# Designing a minibinder for BetI

The target is BetI, a helix-turn-helix transcriptional regulator from Actinomycetes, possibly represented here by a single domain.

Target sequence: MEEAWALLVERGLADLSLSELGRRLDTSAGHLSYYFGSKSGLLLELLRWSEGELAEQRALLLESDGSAEERLHSLCMLNFPRAAGDPRWLLWVELWPRVMHEPALREAQLEFDAAWRADIARILGELTDEVETLTQRVVALMEGLSVALLTGDSTLTVEQAWRHVKALLPATDQDTQRNT

The site spans helical residues near the target's N-terminus, a helical stretch from Trp49 to Glu63, a second from Glu70 to Asn79, and the loop regions following these two stretches. The binder has 63 residues, forming two helices joined by a loop.

Starting binder: GYTIAELKKMLQEKLKEVFAIHEKHPNDKSYYLGPADEVKKILDEAKELAKILKKAKREKKAQ

Predicted complex (target, then binder):
Amino acid sequence: MEEAWALLVERGLADLSLSELGRRLDTSAGHLSYYFGSKSGLLLELLRWSEGELAEQRALLLESDGSAEERLHSLCMLNFPRAAGDPRWLLWVELWPRVMHEPALREAQLEFDAAWRADIARILGELTDEVETLTQRVVALMEGLSVALLTGDSTLTVEQAWRHVKALLPATDQDTQRNT
Amino acid sequence: GYTIAELKKMLQEKLKEVFAIHEKHPNDKSYYLGPADEVKKILDEAKELAKILKKAKREKKAQ
Repeated sequence: MEEAWALLVERGLADLSLSELGRRLDTSAGHLSYYFGSKSGLLLELLRWSEGELAEQRALLLESDGSAEERLHSLCMLNFPRAAGDPRWLLWVELWPRVMHEPALREAQLEFDAAWRADIARILGELTDEVETLTQRVVALMEGLSVALLTGDSTLTVEQAWRHVKALLPATDQDTQRNT
Repeated sequence: GYTIAELKKMLQEKLKEVFAIHEKHPNDKSYYLGPADEVKKILDEAKELAKILKKAKREKKAQ
């Protein structure tokens, strides 16, 4: 999968093919077609691989020493497209029209969305008792901001997107400053 | 012998290294495969720390 991801980054999504991947792996397009079934199958497996890497990184963040806010910030940076043309987000754009017609793709999308939501909710549970409501708002805002970032909204940076998400969080009351 | 708190902090520092590399290369389309060996190496070290942390938590629970 790393080789297929490298080819995606190098050639872009439109030029990614089983034939080119076969040349890279010194195997036939027919052999790869046996494993993936189609270009859609290859794209799904690339997405599964990428989402698997992100899930591992989220697990590391959940175990780290950062505050809930710091860990949520890092999680948002994993989720947000880094720039227009982010390969993970381009995979979703390519697969999105197919999700409506292919149960396996829809099931995978639901699985990944649920995994992201669960990890976000775990962090937000450290900040509020109204975890489900806040999680829904945070996830919806992250999705809208990601679309804006992916489409190249020149007025929005990734750091500005994080500040919008941060604004949804409950105010953290420090213990009253010792006196005095 | 590192404490659980020390292991968590070491893990956080490894993750900060990963994000610092990504922040220096915001237009790099190879985000997950970036300077792939460097980022992968740091993530592999973070995974090793996470294994040690998990073992330390099990040993503390057994007390």

All structures and outcomes here are computed, and no experiment backs them. Each mutant is made from and compared with the incumbent, the best design so far. Initially that is the starting binder, which cannot be placed reliably on the target.

## H22R+P35K

What does H22R+P35K do to the starting binder? It is predicted to weaken binding. The changes fall in the first helix and the loop, but neither design docks convincingly, so contacts offer no explanation.

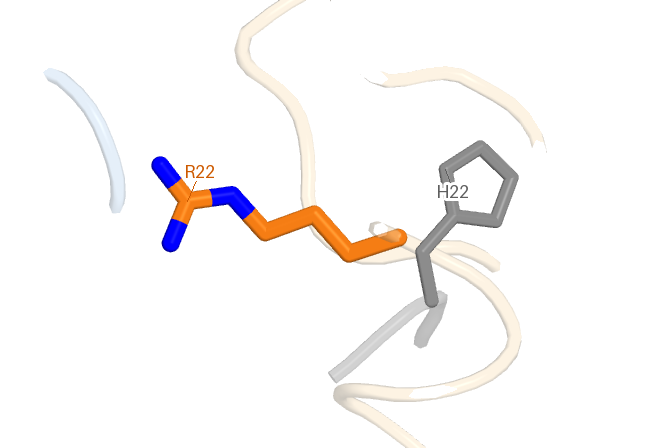
H22R, with the old side chain gray and the new one orange; target residues, blue in these close-ups, are too distant to appear. Throughout, dashed lines are the polar contacts of just the one model drawn; only those that persist from model to model count as bonds in the text.

## D28Y+A46F

How does D28Y+A46F, adding aromatic rings to the loop and second helix, fare? The pair is computed to be unfavorable. The binder's placement remains uncertain, leaving the cause unclear.

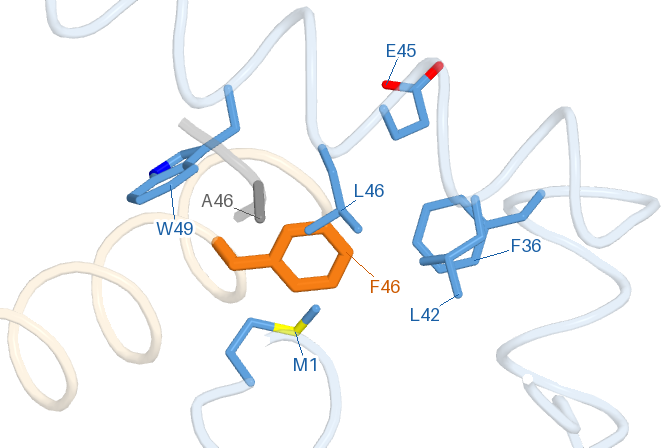
A46F with target Met1, Phe36, Leu42, Glu45, Leu46 and Trp49, the old binder overlaid on the new pose.

## K29E+K57F

What follows when K29E+K57F replaces two lysines? The changes are predicted to be harmful. Again there is no trustworthy pose from which to judge either the loop glutamate or the helical phenylalanine.

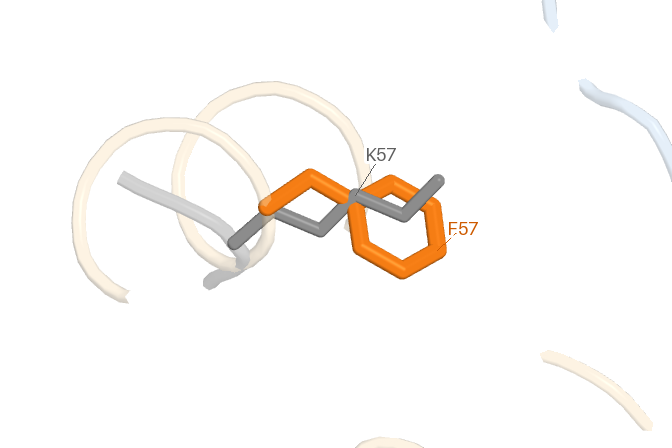
K57F, with no target residue near enough to draw.

## H22R

What does H22R do alone? It is predicted to strengthen binding greatly, and this mutant becomes the incumbent. A reliable pose emerges, with binder Arg22 hydrogen-bonding to target Gln57. Arginine's length and hydrogen-bond donors probably provide a reach that histidine lacks. In hindsight, P35K appears to cancel this benefit in the first mutant.

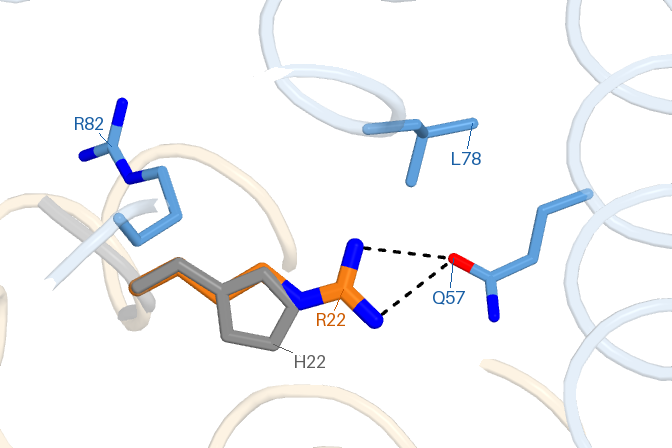
H22R with target Gln57, Leu78 and Arg82.

## L15F+L43I

How does L15F+L43I, changing one leucine in each helix, compare? The modelled interface deteriorates. Binder Phe15 keeps leucine's contacts with target Leu60 and Leu61 and adds Gln57, which Ile43 also still touches. However, the Arg22 hydrogen bond disappears, as does binder Lys29's contact with target Pro87. Crowding around Gln57 is plausible, though neither change can be blamed individually.

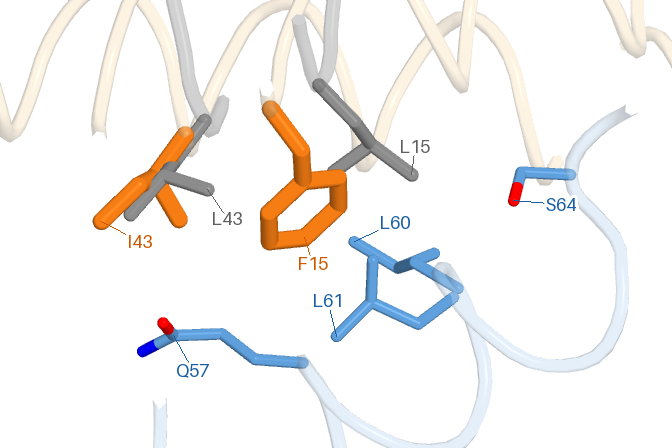
L15F+L43I with target Gln57, Leu60, Leu61 and Ser64.

## K8N

What is the effect of K8N in the first helix? It is computed to be strongly unfavorable. Binder Lys8 rests against target Asp65, and their backbones share a hydrogen bond; with asparagine, no dependable pose remains. Since asparagine could make the same backbone bond, lysine's length, charge or greater helix preference probably matters.

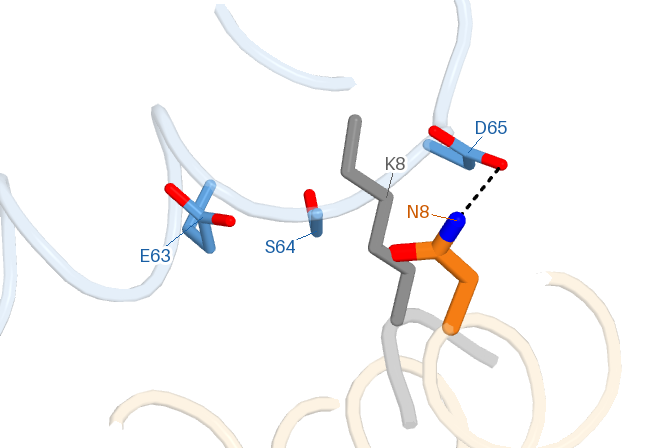
K8N with target Glu63, Ser64 and Asp65.

## K57Y

What does K57Y do in the second helix? It is predicted to be harmless but no help, so the incumbent stays. Binder Lys57 forms a salt bridge with target Glu63, which tyrosine only grazes. Binder Lys47 also loses its bridge to target Glu53, while Lys8 gains contact with target Ser64. Neither bridge appears essential.

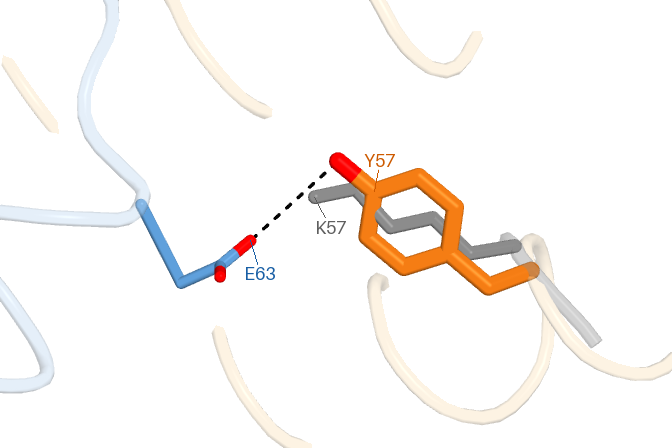
K57Y with target Glu63.

## L43V

How does the shorter side chain of L43V fare? It is predicted to weaken binding sharply. Binder Leu43 lies against target Gln57, whereas valine merely brushes Leu60. A new hydrogen bond from binder Tyr31 to the backbone of target Ser50 does not compensate. Valine probably lacks the necessary reach, and its branching suits helices less well.

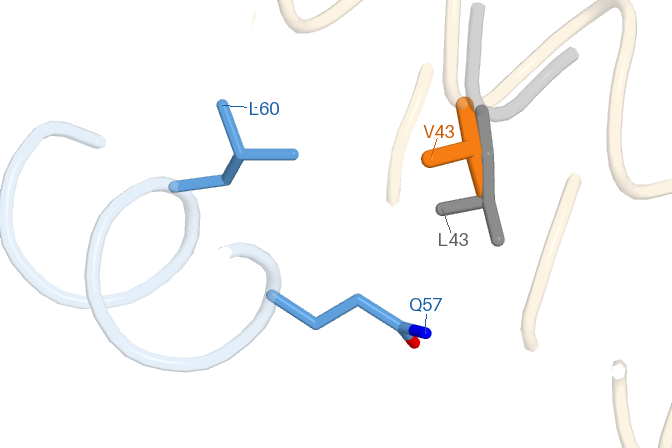
L43V with target Gln57 and Leu60.

## K47Y+K57Y

What happens with K47Y+K57Y? The modelled interface deteriorates severely, and the pose becomes unreliable. In the incumbent, binder Lys47 pairs with target Glu53 and Glu56, and Lys57 with Glu63. Because K57Y alone is tolerated, suspicion falls on K47Y, or on removing both positive charges from beside this acidic surface.

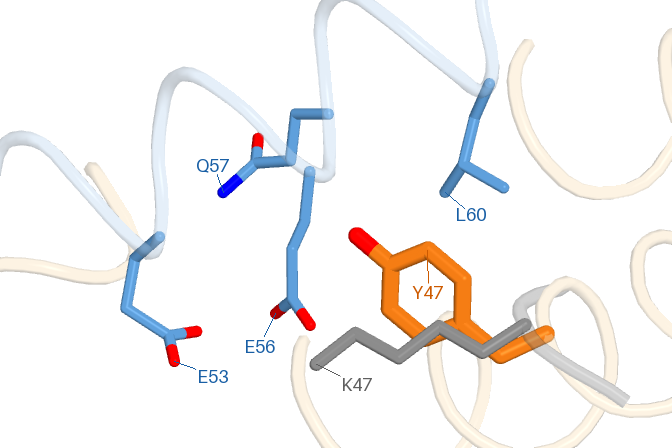
K47Y overlaid on the earlier pose, with target Glu53, Glu56, Gln57 and Leu60.

## Y32G

What does Y32G do in the loop? The change is predicted to be harmful. Binder Tyr32 both hydrogen-bonds to and leans on target Arg82, while glycine makes no lasting contact. Neighboring Tyr31 picks up contacts with target Arg82 and Asp86, but apparently cannot replace the lost ring. Glycine may also loosen the loop.

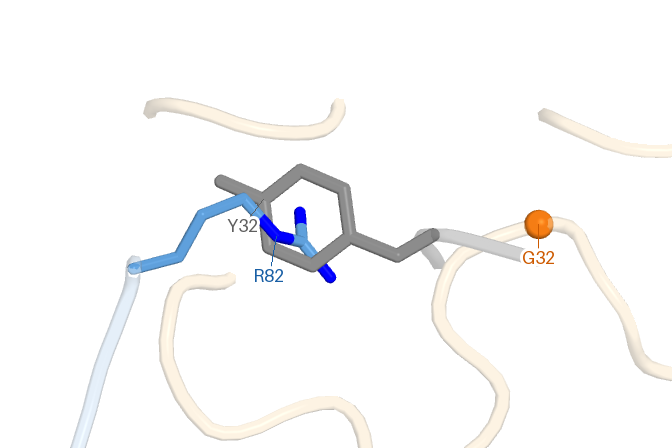
Y32G with target Arg82.

## R22V

How does R22V compare with the incumbent? Predicted binding weakens drastically. Valine's side chain cannot make arginine's hydrogen bond to target Gln57, and the binder no longer docks reliably. Together with the histidine result, this suggests that the position needs a long polar side chain.

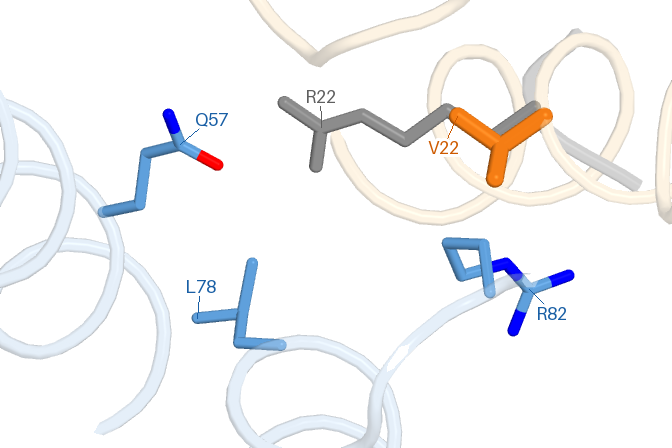
R22V with target Gln57, Leu78 and Arg82.

## L53K

What comes of L53K in the second helix? It is computed to be highly unfavorable. Binder Leu53 hardly reaches target Glu63, yet with lysine the pose is lost despite the complementary charge. Interface contacts do not explain this; leucine may help hold the binder's helices together.

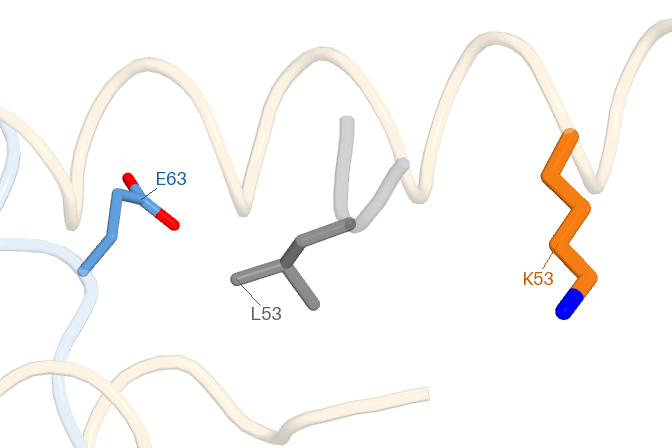
L53K overlaid on the earlier pose, with target Glu63.

## A50F+K54M

How does A50F+K54M, one helical turn apart, fare? The modelled interface improves, and this mutant becomes the incumbent, carrying Arg22 forward. Binder Ala50 only skims target Leu60, whereas Phe50 covers Ala59, Leu60 and Glu63. Met54 lies along Glu63, where Lys54 has no persistent contact. Binder Phe19 also gains target Leu61, though Lys47 packs less against Glu56. Greater nonpolar burial probably explains the gain, but the two contributions cannot be separated.

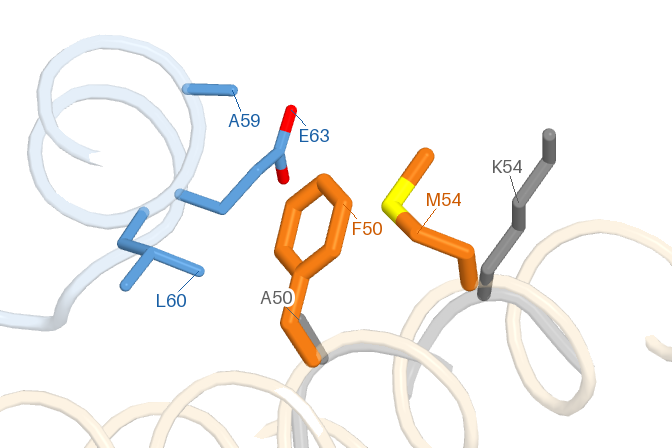
A50F+K54M with target Ala59, Leu60 and Glu63.

## K9E+L33F

What is the outcome of K9E+L33F? The pair is predicted to weaken binding. Binder Leu33 nestles among target Trp5, Ser50 and Leu54, its backbone hydrogen-bonding to Trp5. Phenylalanine gains Arg88 but loses Ser50 and that bond. Binder position 9 stays at the fringe of target Asp65, now with a like charge. Either a shifted loop or repulsion could be responsible.

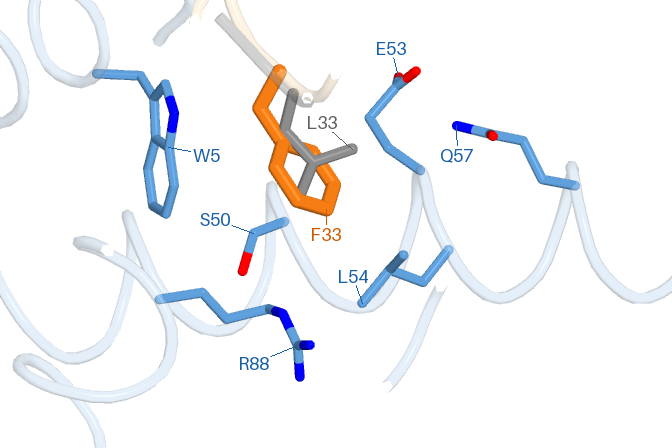
L33F with target Trp5, Ser50, Glu53, Leu54, Gln57 and Arg88.

## L15Y+N27R

What does L15Y+N27R do? It is predicted to be very harmful, leaving no credible pose. Binder Leu15 sits against target Leu60 and Leu61, while loop residue Asn27 scarcely meets target Ala83. Tyrosine's bulk and hydroxyl may suit the leucine patch poorly, but Arg27 could also contribute.

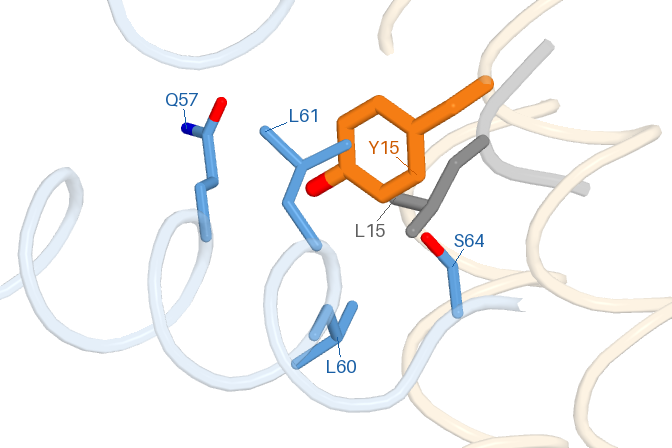
L15Y with target Gln57, Leu60, Leu61 and Ser64.

## What BetI wants from a binder

The best design overall carries H22R+A50F+K54M. It has a confidently modelled interface and is predicted to bind far more strongly than the start.

Final binder: GYTIAELKKMLQEKLKEVFAIREKHPNDKSYYLGPADEVKKILDEAKELFKILMKAKREKKAQ

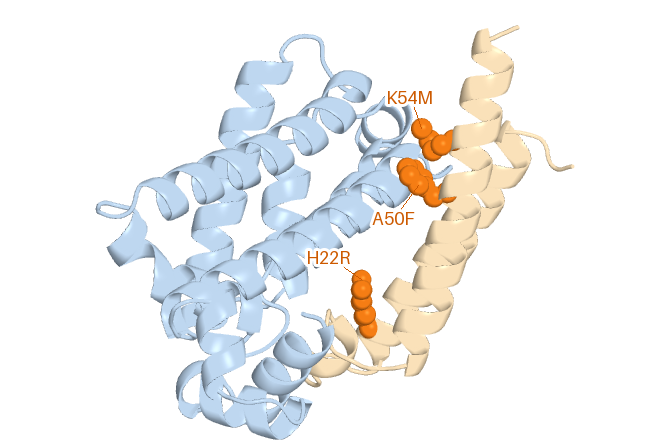
The final complex, with the target pale blue, the binder pale orange and changed side chains as orange spheres.

The predictions favor a nonpolar center: binder Leu11, Leu15 and Phe50 around target Leu60, Phe19 against Leu61, Met77 and Leu78, and Met54 beside Glu63. Target Gln57 is best served by a long hydrogen-bond donor, binder Arg22, with Leu43 alongside. In the binder's loop, they favor aromatic Tyr32 against target Leu78 and Arg82, and Leu33 by Trp5. Binder Lys8 and Lys47 suit the acidic patches at target Asp65 and Glu53/Glu56, while Lys57 is more negotiable.

The predictions argue against shortening binder positions 8, 22, 32 or 43, charging position 53, or replacing Pro35 with lysine. Aromatics at 15, 33 and 47 also look risky, although each appears only alongside another change.